The starting design was a 70-residue helical minibinder directed at Sf122, from Spodoptera frugiperda nuclear polyhedrosis virus. Modelling could not place it on the target with any confidence.

Target sequence: MLVLLKNSYKTAMFAFKCPYTENYISVYLNYKTYYFDYYELMVLLEIFCGGQDNILKKGGCDKIINRLKKARFLKIHEAIVLLDCFLNTEKIQKYILNEIYPKLLKYKKNML

Starting design: DEEDVDSEEFLREFLALLAELAKAKKSPEYFLRKAAKFKSILKDLAKVDGVDDEEFEEIFEELVKEALEN

The two are predicted to dock like this:
Amino acid sequence: MLVLLKNSYKTAMFAFKCPYTENYISVYLNYKTYYFDYYELMVLLEIFCGGQDNILKKGGCDKIINRLKKARFLKIHEAIVLLDCFLNTEKIQKYILNEIYPKLLKYKKNML
Amino acid sequence: DEEDVDSEEFLREFLALLAELAKAKKSPEYFLRKAAKFKSILKDLAKVDGVDDEEFEEIFEELVKEALEN
């Protein structure tokens, strides 16, 4: 966890610096659940790929992507699956699972 | 009043969503490959919740089978 931007009753916002893009990944805590924003993830993906034209969707993913877009605020596993629908996103997936998620778990335990 | 982090429920939801994607791709091999790819990372995350390696292997294997059957 690099930066805690907001902390109020049962809500918080975290920003994690992505080592690959010079941008931040925002994580939102609402009550007991952590969320990513679909649109922020897609902007991050565009930057990571070096432009919108380099975002390459895998086949068979349209239904899942549309469902996640409609939901907008994604649990951690949903964010990972969204990214896995696009080619060449493994580094971002591993960053979320290896760096972000453990720090969020530690933060949640310290708040209890 | 507080729900503890439930590593089994997290694993179940993750694997279920991967299986749903694999069904859309008509590729059970895709599911098994992704489950294997994430297994080591998921094991390390489960240790944060106090799940040792032996317990994780049993839970993970059961959840992989469950996800394939659905």

All structures and binding effects described here came from computation, and none was measured in an experiment. Each round applied swaps to the binder and compared the result with the parent sequence, the best design up to that point.

## Round 1

The swaps p.Glu2His in the N-terminal loop, p.Glu20Lys in helix 1, and p.Ile41Val and p.Asp49Glu in helix 2 were together predicted to weaken binding. Neither design had a reliable placement, so contacts could not explain the setback. The parent sequence stayed.

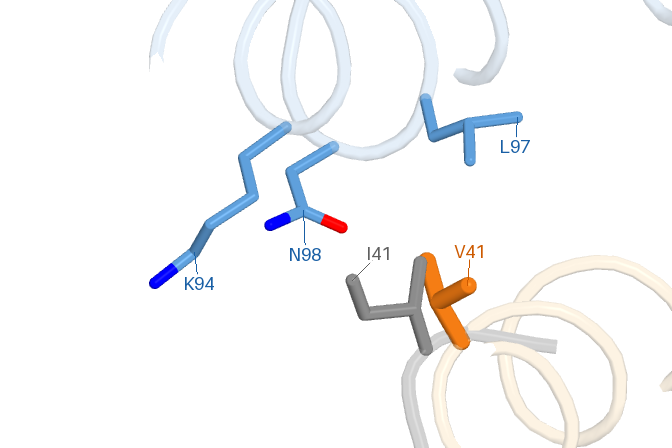
The swap p.Ile41Val with target Lys94, Leu97 and Asn98; close-ups show the old side chain in gray, the new one in orange and target residues in blue. Only one of the repeated predictions is pictured each time, with dashes for its possible hydrogen bonds; the description keeps to bonds found in a majority of the models.

## Round 2

In helix 1, p.Val5Ala left predicted binding about the same. Trimming this hydrophobic side chain did nothing to settle the binder's position, and the swap was dropped.

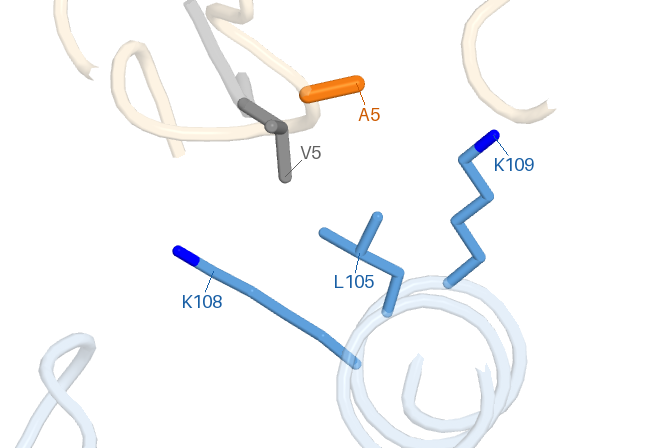
The swap p.Val5Ala with target Leu105, Lys108 and Lys109.

## Round 3

Pairing p.Phe10Ile with p.Leu17Val in helix 1 was expected to hurt. Both introduced smaller, beta-branched side chains, which suit helices less well, but there was no dependable pose in which to examine them. Neither was kept.

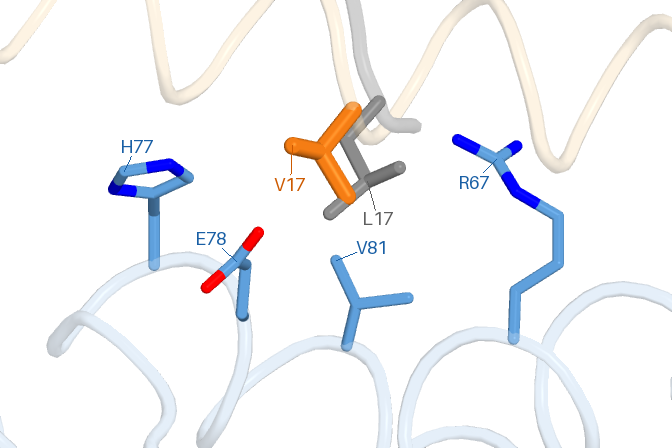
The swap p.Leu17Val with target Arg67, His77, Glu78 and Val81.

## Round 4

With p.Glu3Pro in the loop and p.Tyr30Phe in helix 2, the design was roughly level by the score. Stiffening the backbone and removing a hydroxyl left its placement uncertain, and the parent sequence stood.

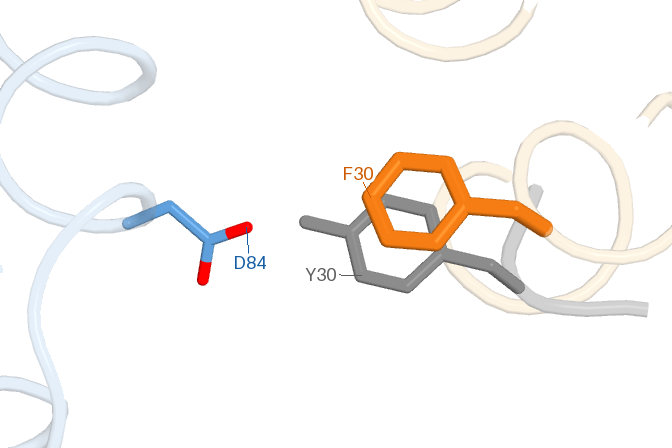
The swap p.Tyr30Phe with target Asp84.

## Round 5

The helix 1 swap p.Glu13Asp was predicted to boost binding. The binder now took a defined position, with Asp13 resting against target His77. The shorter side chain kept its negative charge and may have fitted better there, though this contact hardly explained the whole change. The variant became the parent sequence.

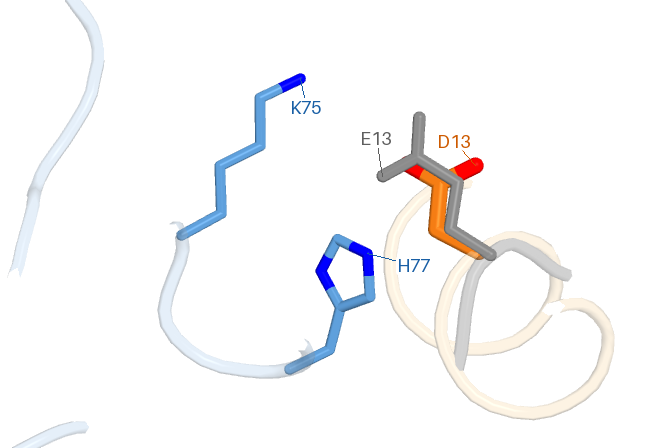
The swap p.Glu13Asp with target Lys75 and His77.

## Round 6

Combining p.Asp1Glu in the loop with p.Phe10Tyr, p.Leu18Lys and p.Leu21Met in helix 1 was predicted to diminish binding greatly. Asp1 had only grazed target Lys32, but Phe10 had packed against target Ile76, His77 and Tyr101, Leu18 against target Val81, and Leu21 against target Cys61 and Ile64. The pose became unreliable, perhaps because a hydroxyl and a charge entered a largely hydrophobic face. The set was discarded.

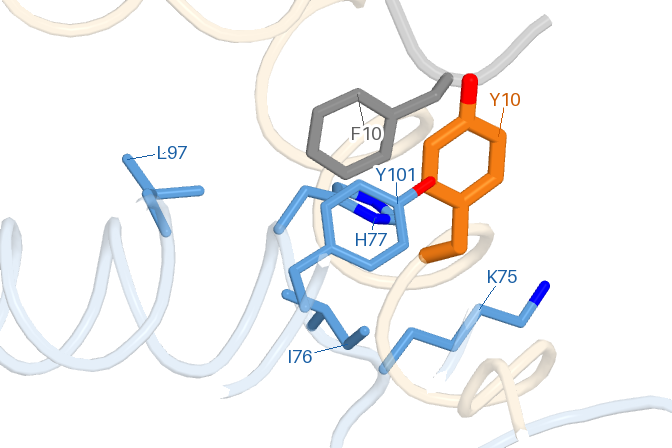
The swap p.Phe10Tyr, laid onto the earlier design's pose, with target Ile76, His77, Leu97 and Tyr101.

## Round 7

A design carrying p.Asp1Glu, p.Leu21Met and p.Phe38Glu was far inferior by the score and was set aside. In helix 2, Phe38 had covered target Ile80 and Leu97, nonpolar partners poorly suited to a carboxylate. That could explain why the pose dissolved, although the other swaps had also appeared in the previous setback.

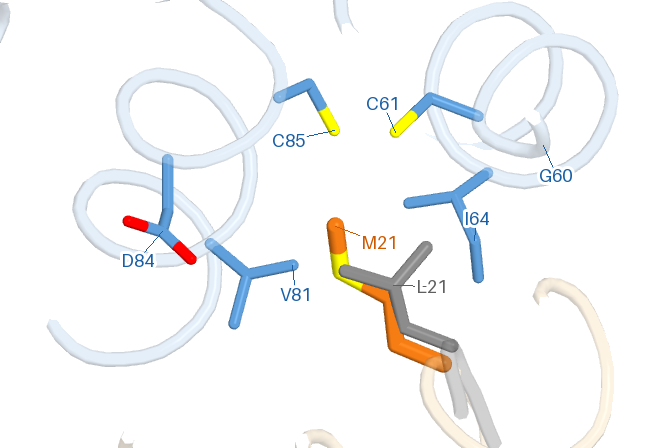
The swap p.Leu21Met with target Cys61, Ile64 and Val81.

## Round 8

Alone, p.Leu21Asn was predicted to weaken binding. Asn21 still touched target Ile64 but no longer reached target Cys61. Binder Phe38 gained contact with target Asp84, while binder Tyr30 lost its hydrogen bond to that residue. A polar amide probably covered this hydrophobic patch less well, and leucine stayed.

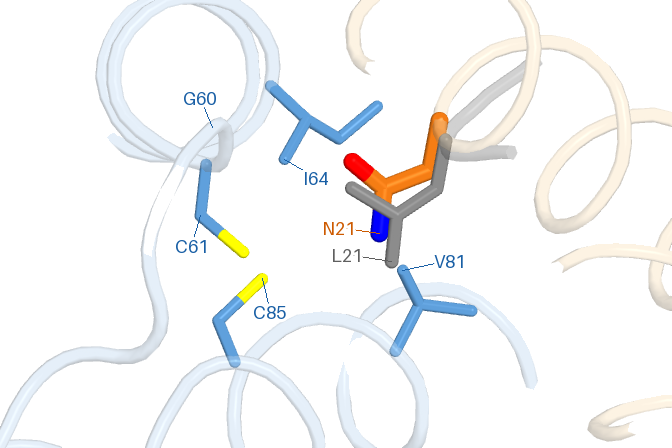
The swap p.Leu21Asn with target Cys61, Ile64 and Val81.

## Round 9

Together, p.Glu2Asn, p.Asp13Asn, p.Ala24Val and p.Ile41Ala were expected to hurt badly. Binder Glu2 had made no lasting contact, and Ala24, in helix 1, had just brushed target Gly60. Asp13 had met target His77, and Ile41 had leaned on target Lys94 and Leu97. No trustworthy pose remained, no single cause could be separated, and all were dropped.

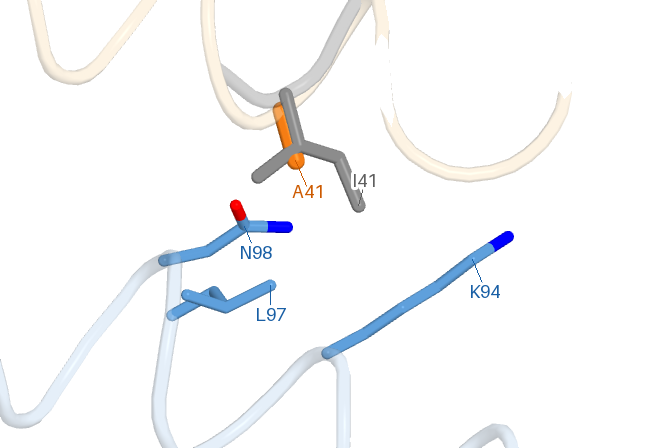
The swap p.Ile41Ala with target Lys94, Leu97 and Asn98.

## Round 10

The set p.Leu17Val, p.Phe38Asn and p.Ile41Asp was predicted to weaken binding severely. Leu17 had spanned target Ile64, His77, Glu78 and Val81, while binder Phe38 and Ile41 had shared target Leu97. Shrinking the first and making the others polar probably stripped too much hydrophobic surface from both helices. The binder lost its defined position, and the parent sequence remained.

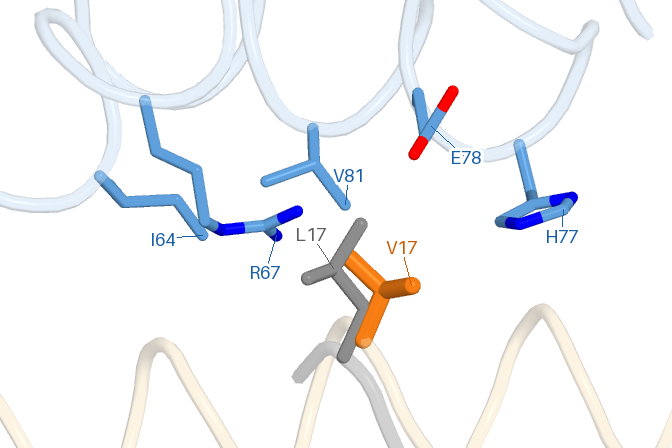
The swap p.Leu17Val with target Ile64, His77, Glu78 and Val81.

## Round 11

Introducing p.Phe10Trp and p.Lys34Tyr made the design much inferior by the score. In helix 2, Lys34 had formed a salt bridge with target Asp84, despite the like charge of target Lys58 nearby. Tyrosine could not supply that ion pair, and tryptophan may have crowded the site around target Ile76, His77 and Tyr101. The placement became uncertain, and neither swap was retained.

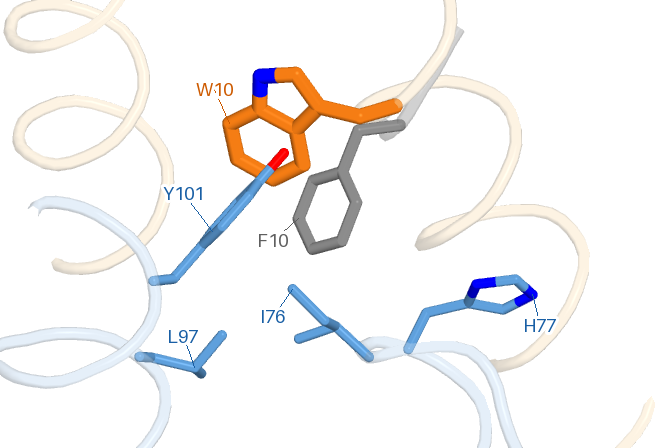
The swap p.Phe10Trp, laid onto the earlier design's pose, with target Ile76, His77, Leu97 and Tyr101.

## Round 12

The swaps p.Glu3Met, p.Asp6Glu and p.Leu45Ile were predicted to boost binding greatly, giving a new parent sequence. In helix 1, Glu6 preserved the salt bridge to target Lys108 and also packed against it, plausibly through its extra methylene. Met3 gave up a faint contact with that lysine. In helix 2, Ile45 kept target Tyr101 and Pro102 but released target Leu97. Elsewhere, binder Glu20 reached target Ile64, and binder Val48 lost a backbone hydrogen bond to target Lys109. The gain belonged to the set as a whole.

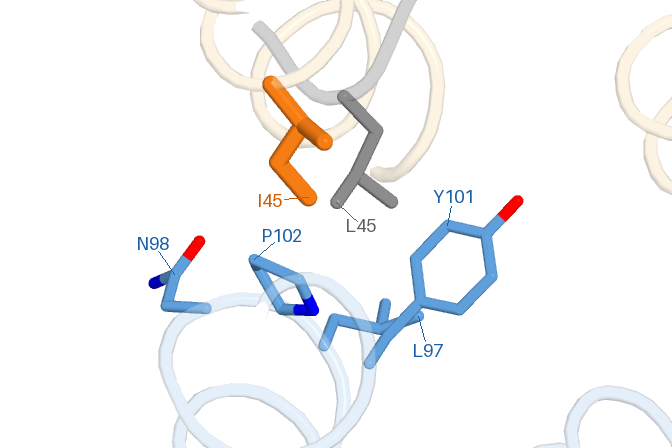
The swap p.Leu45Ile with target Leu97, Tyr101 and Pro102.

## Round 13

By itself, p.Glu6Asn was expected to hurt substantially. The shorter, neutral side chain lost both the salt bridge and the packing with target Lys108. Binder Val48 picked up target Leu105 and a backbone hydrogen bond to target Lys109, evidently without compensating. The ion pair appeared important, and Glu6 stayed.

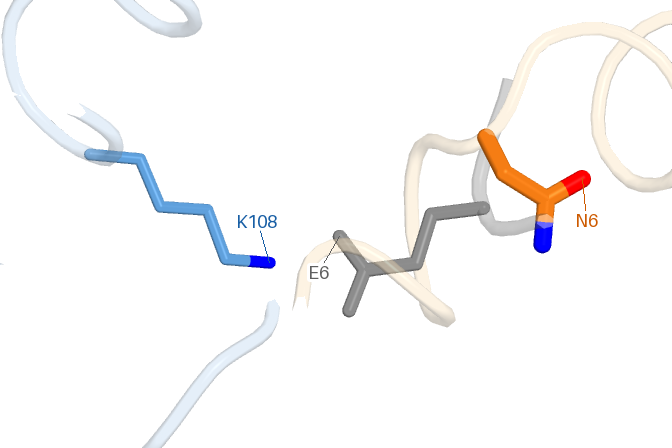
The swap p.Glu6Asn with target Lys108.

## Round 14

In helix 2, p.Ile41Ala with p.Leu42Gln was predicted to diminish binding sharply. Ile41 had lain against target Lys94 and Leu97, while Leu42 had only skimmed target Leu97 and Tyr101. Removing neighbouring hydrophobic groups may have loosened the interface or the binder's own core. The variant could not be placed reliably and was dropped.

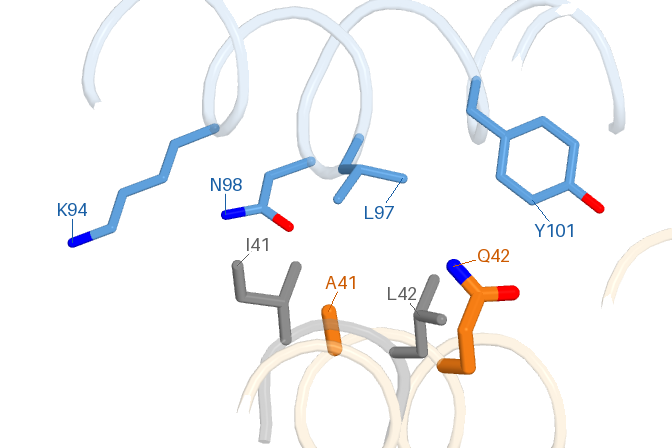
The swaps p.Ile41Ala and p.Leu42Gln with target Lys94, Leu97, Asn98 and Tyr101.

## Round 15

The pair p.Leu17Phe and p.Asp44Asn proved superior by the score and was carried forward. Phe17 met target His77, Glu78 and Val81 as leucine had, perhaps covering them more fully. In helix 2, Asn44 lightly touched target Asn98, where aspartate had lacked a steady partner.

Nearer the N-terminus, binder Asp4 gained a salt bridge to target Lys109, Glu6 packed on target Leu105, and Ser7 hydrogen-bonded to target Tyr101. Binder Asp13 lost target His77, and Phe14 lost target Val81 and Leu97. The benefit may have come from this wider adjustment.

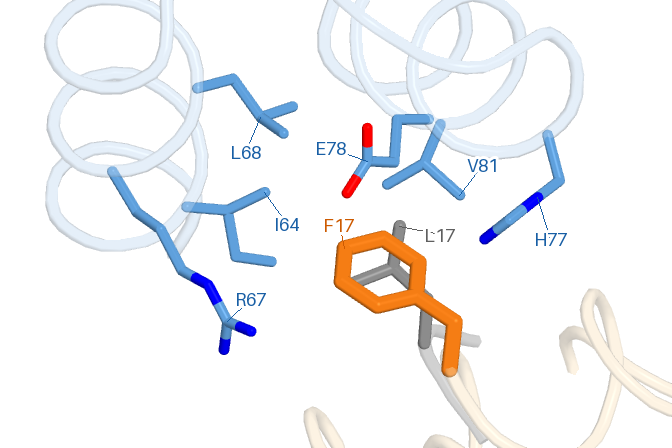
The swap p.Leu17Phe with target His77, Glu78 and Val81.

## Round 16

Making p.Ser7Ala in helix 1 and p.Ser40Asp in helix 2 was predicted to weaken binding markedly. Alanine lacked the hydroxyl that had bonded to target Tyr101, while binder position 40 had no steady target contact before or after. The lost bond was the likelier cause, though it was not tested alone. Both serines stayed.

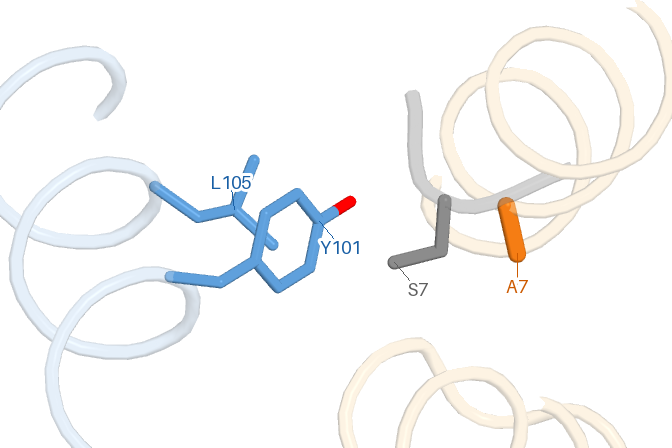
The swap p.Ser7Ala with target Tyr101 and Leu105.

## Round 17

The single swap p.Phe38Tyr left the design far inferior by the score. Phe38 had packed against target Ile80 and Asp84, and adding just a hydroxyl cost the binder its reliable pose. The site seemed to lack room or a suitable partner for a polar group, consistent with the earlier glutamate and asparagine variants. Phenylalanine was kept.

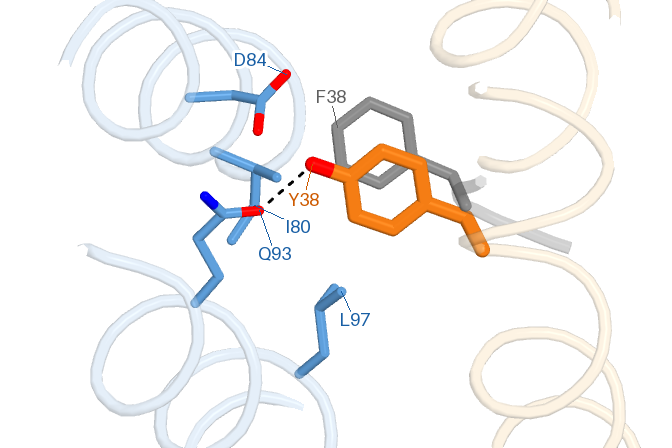
The swap p.Phe38Tyr with target Ile80, Asp84 and Leu97.

## Round 18

Together, p.Lys25Leu, p.Glu29Gly, p.Ile41Ser and p.Glu69Ala were predicted to strengthen binding and entered the parent sequence. In helix 1, Leu25 traded a hydrogen bond to the backbone of target Gly60 for packing on target Lys63 and Ile64, possibly helped by removing a positive charge near that lysine. Binder positions 29 and 69, in helices 2 and 3, remained without steady target contacts.

Binder Glu20 and Leu21 gained target Arg67, and binder Lys37 packed on target Asp84, while binder Leu42 lost target Leu97. Ser41 merely brushed that leucine, so the packing of Ile41 was dispensable in this combination.

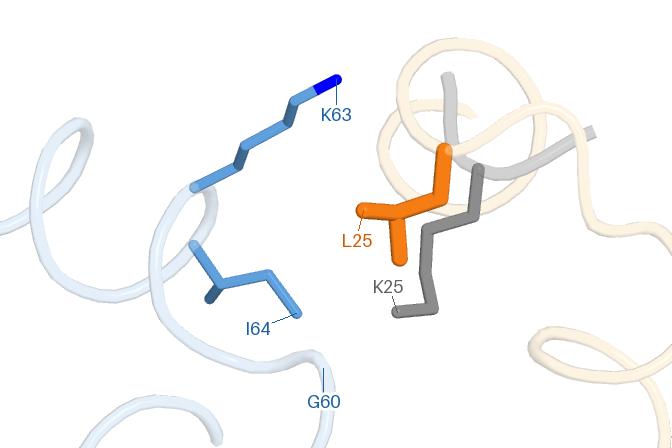
The swap p.Lys25Leu with target Gly60, Lys63 and Ile64.

## Round 19

The combination p.Phe14Glu, p.Leu21Ala, p.Lys34Tyr and p.Ser41Glu was expected to hurt greatly. In helix 1, Phe14 had covered target His77 and Ile80, and Leu21 target Ile64 and Arg67. The swaps also removed the salt bridge from Lys34 to target Asp84 and added a charge beside target Leu97. Any of these could have unsettled the pose, and the parent sequence stood.

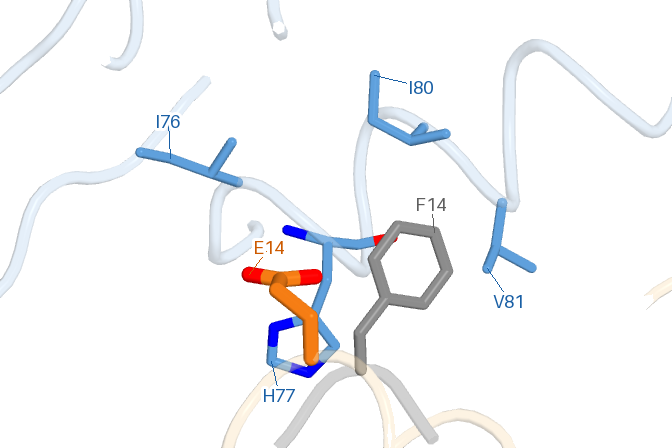
The swap p.Phe14Glu, laid onto the earlier design's pose, with target His77, Ile80 and Val81.

## The resulting design

The best design came from round 18 and accumulated the swaps of rounds 5, 12, 15 and 18. It was far superior to the start by the score, with a confidently modelled interface.

Final design: DEMDVESEEFLRDFLAFLAELAKALKSPGYFLRKAAKFKSSLKNIAKVDGVDDEEFEEIFEELVKEALAN

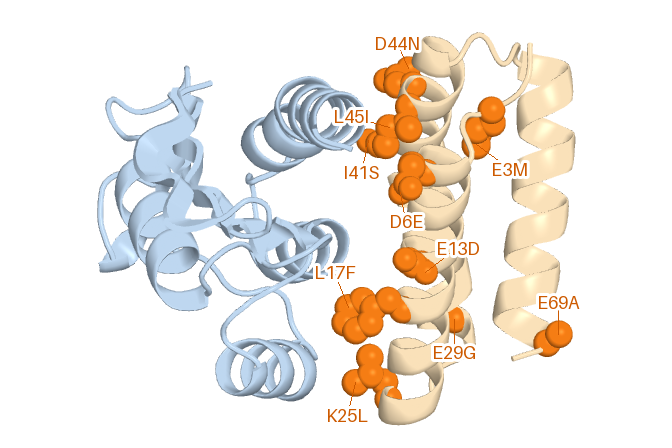
The whole final complex, with the target in pale blue, the binder in pale orange and side chains that differ from the start as orange spheres.

The predictions favored a hydrophobic face on binder helix 1. Phe10, Phe14 and Phe17 covered the target surface around Ile76, His77, Ile80 and Val81, while Leu21 and Leu25 gathered on target Ile64. From helix 2, Tyr30 also met target Ile64, Phe38 met target Ile80, and Ile45 met target Tyr101.

Around this face, the models favored matched polar groups: acidic binder residues at 4, 6 and 20 for target Lys109, Lys108 and Arg67, respectively, a serine at 7 for target Tyr101, and lysines at 34 and 37 for target Asp84, with Lys37 also reaching target Glu90.

The clearest changes to avoid, each tested alone, were asparagine at binder position 6 or 21 and tyrosine at 38. Combined swaps also argued, less directly, against replacing Phe10, Phe14 or Lys34, removing the Ser7 hydroxyl, or shrinking position 17.